The target was a bacterial DUF2889 domain-containing protein. Its binding site combined a set of beta strands with a neighbouring helical surface.

Target sequence: MISFNRSQIIGAEFIDDNTIRFNGSQTDHIYNMEINMDVRISDGEIVKIEGDMKRYTNFVCPQAVPVLQTAVGMSLRTKDWDKAIMKEIGRKGCEHFAEIVIECGRCFEQALRSRDLYLALCTDPGLDQEAFLENWQSA

Starting minibinder, 66 residues: MRRVFELPGGIRVEIESSEERARVEIRERGADPVRMTRERPRYPIPIFIGGRLVFLVQKKRVYFFQ

Co-folded model of the target and the binder:
């Protein structure tokens, strides 16, 4: 039996008032993959995406990097967006890249919530953070 | 500011942040670290691990969400 570990790590940065940048990483004993993905906040559209295969098993793996560009124009607020990503990026390209993109997309609304929490903390440092997060609604 | 966090699952997070720069390193045992550097960030930096918000980094502060 062969066993391997896989870890996913997602970072997010608000680069301007309407753009969030995700850095997604997936690493195991075999693969090391990174995604940088810019999402327009107002509509959830992927406006830029870049991928890097730092460690992979064969020379054909890097040929999946250009396939990432088909994600540009897809919206993270569209029904079944994750299935569309797996179809267009995963099955036509690299399933590891698709997994990272999907996890970045799952973080999208929570990232917006964290920014609103920060702004609320600036006004009221003593606010109940857990209650704020539980009652938060996307604008 | 420099903080180090040891999380479940063998995940180590190192955060070094000031008014001029935020630097974050995340390492899982047996894997290459993920590193991020941001110069003079205008907004707080949320850090998600396993799809959950775990840290919010702002200049000299870090908020840790368990």
């Amino acid at each position: 039996m062969i066993s391997f570990n896989r870890s996913q790590i997602i970072g997010a940065e608000f680069i301007d008032d309407n753009t969030i940048r995700f850095n997604g990483s997936q690493t195991d004993h075999i693969y090391n993959m990174e995604i940088n993905m810019d999402v327009r906040i107002s509509d959830g559209e992927i406006v830029k995406i870049e991928g890097d295969m730092k460690r992979y098993t064969n020379f054909v793996c890097p040929q999946a990097v250009p396939v990432l560009q088909t994600a540009v124009g897809m919206s993270l607020r569209t029904k079944d967006w994750d299935k569309a990503i797996m179809k267009e990026i995963g099955r036509k390209g690299c399933e590891h890249f698709a997994e990272i993109v999907i996890e970045c997309g799952r973080c999208f609304e929570q990232a917006l919530r964290s920014r609103d929490l920060y702004l609320a903390l600036c006004t009221d440092p003593g606010l109940d953070q857990e209650a704020f997060l539980e009652n938060w609604q996307s604008a | 500011m420099r903080r180090v966090f040891e999380l479940p699952g063998g995940i180590r997070v190192e955060i070094e942040s000031s008014e001029e720069r935020a630097r974050v390193e995340i390492r899982e045992r047996g894997a290459d670290p993920v590193r991020m550097t941001r110069e003079r960030p205008r907004y707080p930096i949320p850090i998600f691990i396993g799809g959950r918000l775990v840290f919010l980094v702002q200049k000299k502060r870090v908020y840790f969400f368990q």

All structures and binding changes here came from computer predictions, with nothing measured in the lab.

Round 1 made Y63F and F65Y, and predicted affinity was neither gained nor lost. The edits moved a hydroxyl between two aromatic positions in the binder's last strand. Neither this variant nor the start could be placed reliably on the target, so there were no contacts to compare.

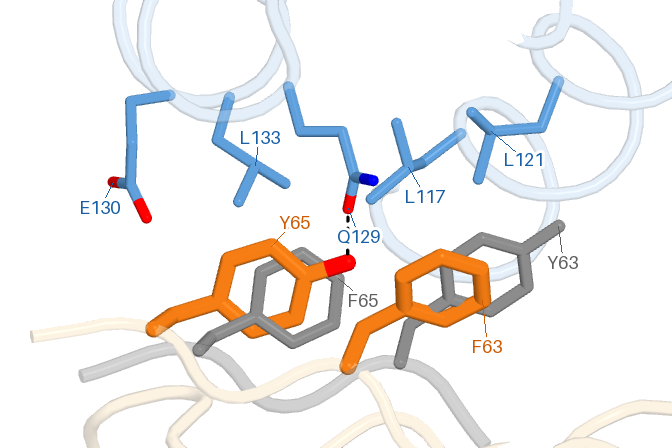
Y63F and F65Y near target Leu117, Leu121 and Leu133, with old side chains gray, new ones orange and target residues blue. In every panel, a dashed line is a polar contact in that particular model; the discussion ignores those that don't recur across predictions.

With E28S and V34H in place in round 2, the target was predicted to be engaged about as well as by the start. The binder's third strand lost a charge and its fourth gained a polar ring, but its placement stayed uncertain.

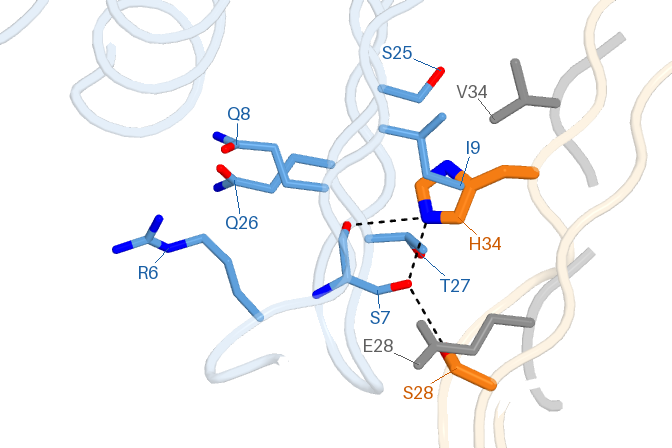
E28S and V34H with target Ser7, Ile9, Ser25 and Thr27.

With I26S in round 3, predicted affinity fell. There was still no dependable pose, though replacing a strand-favoring hydrophobic residue with serine may have weakened the binder's third strand.

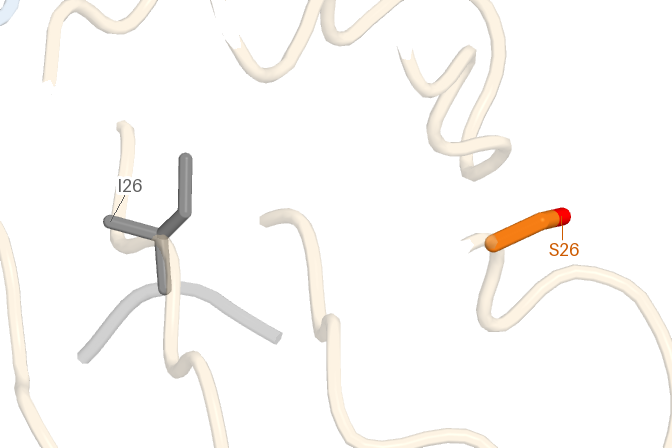
I26S, with the old binder laid onto the new pose.

Following I26V and L53E in round 4, the target was expected to be bound about as well as before. A pose did emerge, with binder Val26 against target Ile9 and binder Glu53 hydrogen bonding to target Ser114, but the edits were not kept.

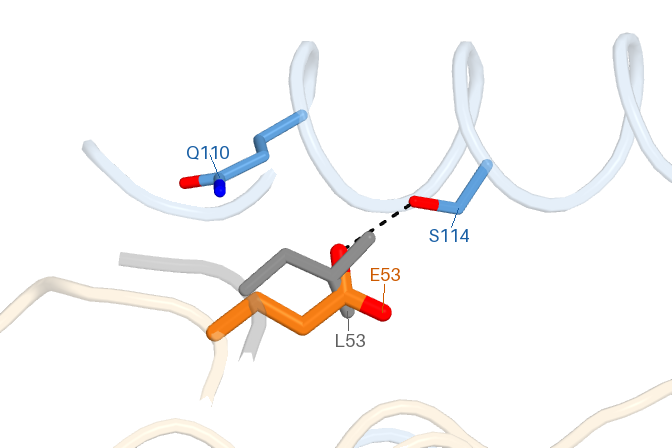
L53E with target Gln110 and Ser114.

As a result of P44R and L56F in round 5, predicted affinity was lost. A binder loop gave up its rigid proline and the sixth strand took on a bulkier side chain, but no reliable structure showed why that hurt.

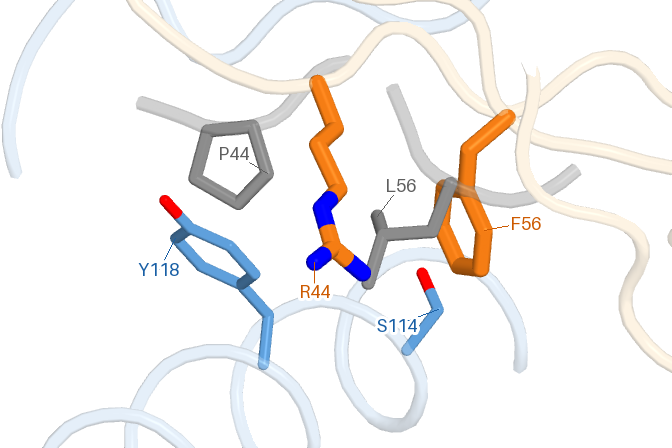
P44R and L56F with target Ser114 and Tyr118.

Round 6 put Y43N and F48S in place, and modelled engagement was worse than for the start. Stripping aromatic rings from a binder loop and the fifth strand may have cost packing, although the pose remained unresolved.

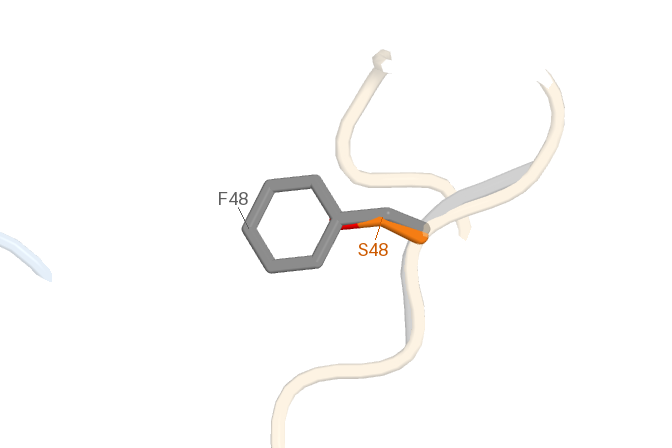
F48S, with the old binder superimposed on the new pose.

With D32P and V34R in round 7, predicted affinity stayed about where it was. Binder Arg34 lay against target Ile9 and Ser25 and hydrogen bonded to Asn23, Ser25 and the Ile9 backbone, while binder Pro32 only grazed the target. The start remained the best design so far.

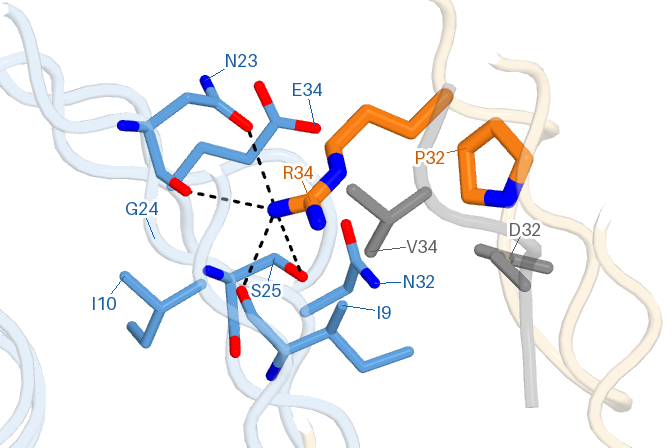
D32P and V34R with target Ile9, Asn23, Ser25 and Asn32.

Following L53F in round 8, computed binding was much the same. A larger hydrophobic side chain on the binder's sixth strand did not settle its placement.

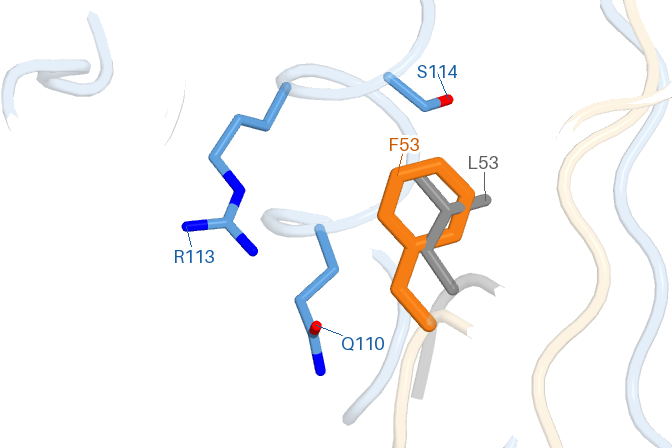
L53F with target Gln110, Arg113 and Ser114.

Round 9 made G50N, and a large amount of predicted affinity was gained. The binder now had a defined pose, with its loop residue Asn50 brushing target Phe4, Ser7, Gln8, Glu103 and their neighbours. Such light contacts did not explain so large a gain; perhaps replacing a flexible glycine steadied the loop. This became the best design so far.

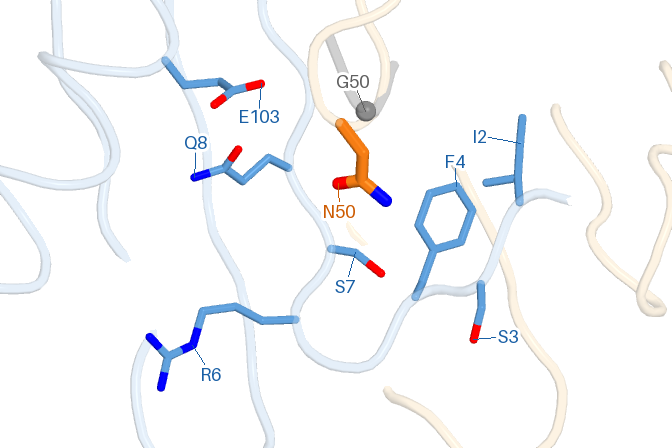
G50N with target Phe4, Ser7, Gln8 and Glu103.

With Y63F in place in round 10, the target was predicted to be engaged less well than by the G50N design. Either ring at binder position 63 rested on target Leu121, so the direct contact did not explain the hydroxyl's value. Elsewhere, binder Leu53 moved from target Ser114 to Trp136.

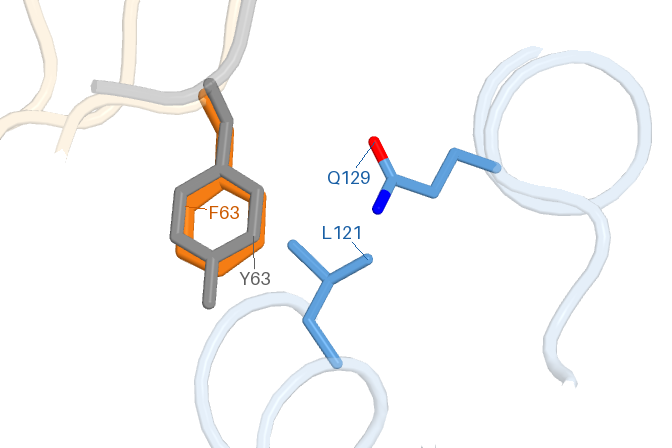
Y63F with target Leu121 and Gln129.

With I49M and N50H in round 11, predicted affinity fell. Binder Ile49 had packed against target Phe4, whereas Met49 only skimmed Gln8 and Ile9. Binder His50 made a backbone hydrogen bond with target Gln8, but the pose shifted and binder Val34 and Met36 came off target Ile9. The lost hydrophobic packing may have outweighed the new contacts.

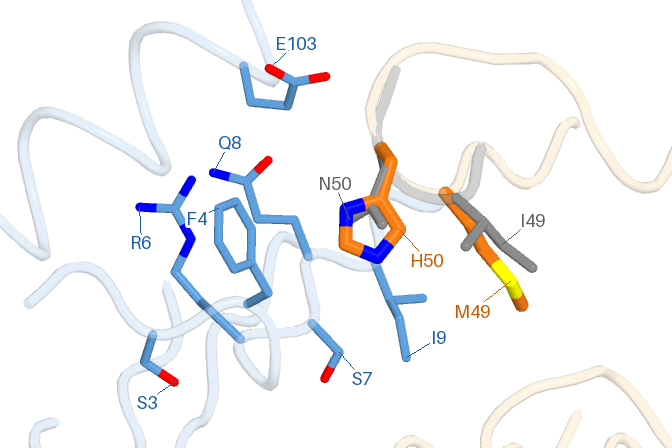
I49M and N50H with target Phe4, Ser7, Gln8 and Ile9.

Following D32P and V34Y in round 12, the target was expected to be bound better, and both edits were carried forward. Binder position 32 traded a salt bridge with target Arg55 for packing against Asn32. Binder Tyr34 kept valine's contact with target Ile9 and Ser25 and added hydrogen bonds to Asn23 and the Gly11 backbone. A ring with a polar tip plausibly suited this mixed surface, but the pose also shifted, and neither edit was tested alone.

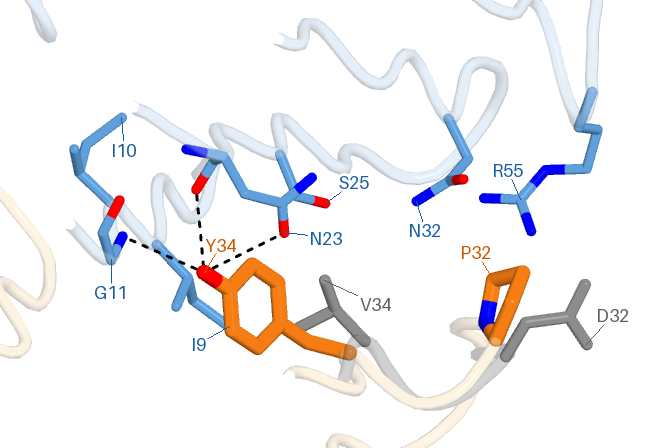
D32P and V34Y with target Ile9, Gly11, Asn23, Asn32 and Arg55, the old binder laid onto the new pose.

As a result of L56I in round 13, a great deal of predicted affinity was lost. Binder Leu56 had sat against Leu117 and Tyr118 on a target helix. Ile56 touched Ser114 and Leu117 instead, and binder Tyr63 also lost target Tyr118. Branching closer to the backbone probably fitted this surface less well.

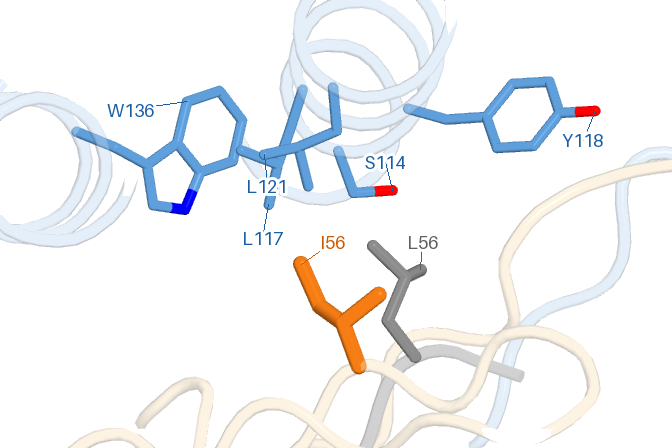
L56I with target Ser114, Leu117 and Tyr118.

With G30E in place in round 14, modelled engagement was far worse than for the best design so far. The binder loop kept its backbone hydrogen bond to target Arg55, but binder Tyr34, Met36 and Pro46 lost packing against target Ser25, Ala12 and Ser114, respectively. The loop may have needed a backbone shape that glycine adopts more easily.

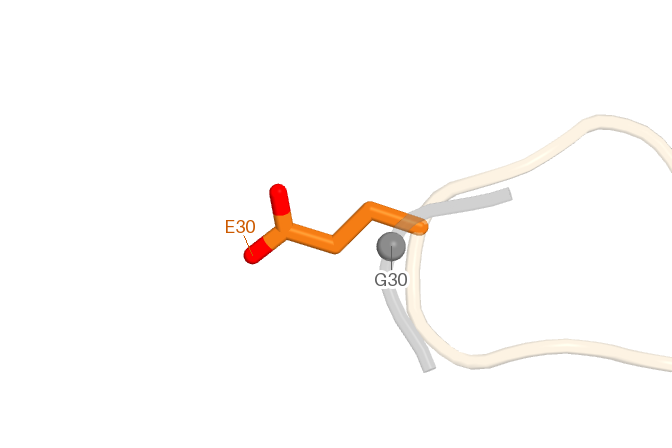
G30E on the binder.

With R38H and R61I in round 15, predicted affinity dropped. Binder Arg38's salt bridge to target Glu13 became a hydrogen bond from His38, and binder position 61 lost its faint contact with target Tyr118 and Cys122. Binder Leu56 and Tyr63 also left target Tyr118, and binder Phe65 left target Leu121, so a looser hold on the helix may have been responsible.

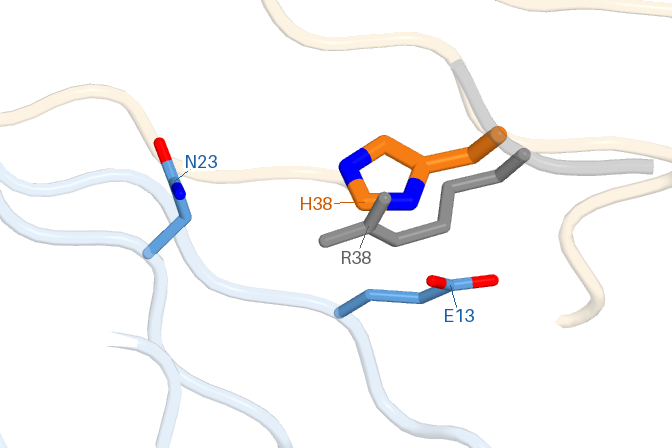
R38H with target Glu13 and Asn23.

Following P46F and N50G in round 16, binding was expected to be far weaker. Binder Pro46 had nestled against target Ala12, Ala111 and Ser114, while Phe46 lay on Phe14, Ser114 and Arg115, perhaps too large for the original spot. Binder Gly50 kept the backbone pairing with target Gln8 but lost asparagine's additional bond there and its packing against Ser7. Either edit could have contributed, though round 9 had already favored asparagine over glycine.

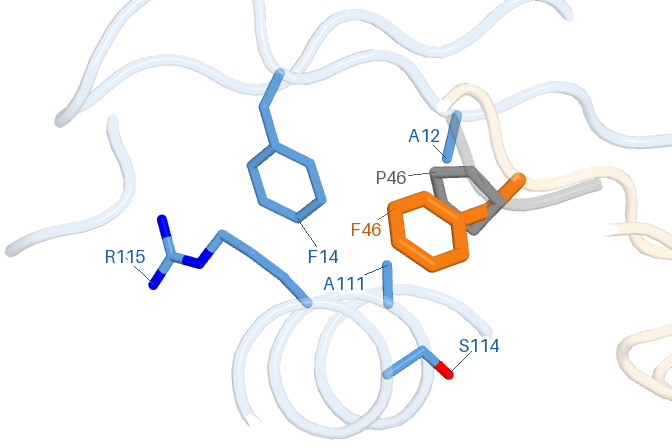
P46F with target Ala12, Phe14, Ala111, Ser114 and Arg115.

Round 17 made R38S and Q58D, and predicted affinity was gained, so both were kept. Binder Ser38 hydrogen bonded to target Glu13 in place of the salt bridge, suggesting that the charge pair was dispensable. Binder Asp58 retained glutamine's packing against target Tyr118 and added a hydrogen bond to it. Binder Arg42 also settled onto target Phe14, Ile15 and Asp16 as binder Tyr43 lost contacts. The gain could not be assigned to either edit alone.

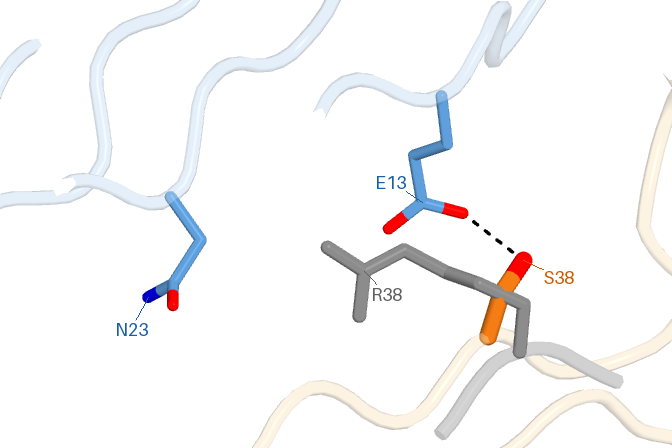
R38S with target Glu13 and Asn23.

With F5Y in place in round 18, the target was predicted to be engaged about as well as by the best design so far, which was retained. Neither ring at this position in the binder's first strand made lasting contact with the target.

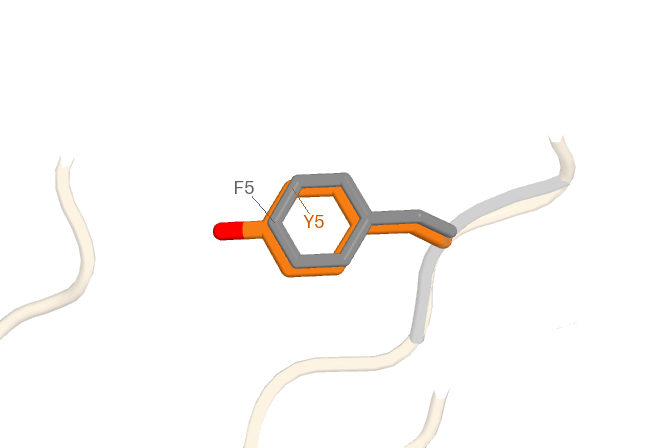
F5Y on the binder.

The best design overall came from round 17. It carried D32P, V34Y, R38S, G50N and Q58D, had a confidently modelled interface, and was predicted to bind far better than the start.

Final sequence: MRRVFELPGGIRVEIESSEERARVEIRERGAPPYRMTSERPRYPIPIFINGRLVFLVDKKRVYFFQ

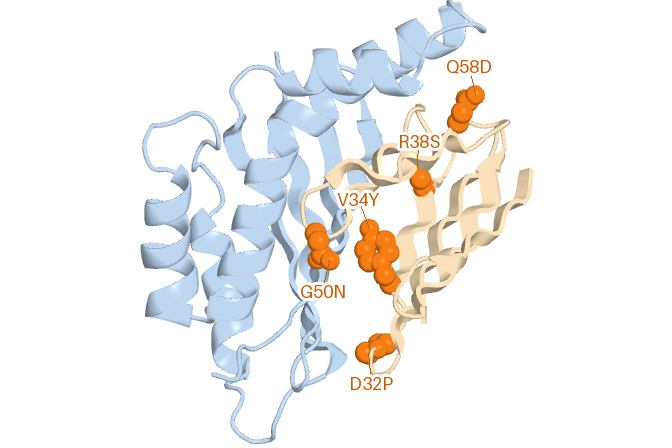
The final complex, with the target pale blue, the binder pale orange and side chains that differ from the start as orange spheres.

The predictions favored a binder that paired its backbone with a target strand, through binder Pro46, Phe48 and Asn50 against target Ala12, Ile10 and Gln8. Compact Pro46 and aromatic Phe48 also met the helical surface around target Ala111, and asparagine at 50 was the one gain traced to a single edit. On the target's sheet, the preferred binder residues were proline at 32 together with tyrosine at 34, plus glycine at 30. Along target Leu117, Tyr118 and Leu121, they were leucine at 56 and tyrosine at 63. Short hydrogen-bonding side chains at binder positions 38 and 58, facing target Glu13 and Tyr118, were favored as a pair.

The predictions argued most strongly against isoleucine at binder position 56, glutamate at 30, and phenylalanine at 46 combined with glycine at 50. Near the target helix, even conservative substitutions were enough to lower predicted affinity.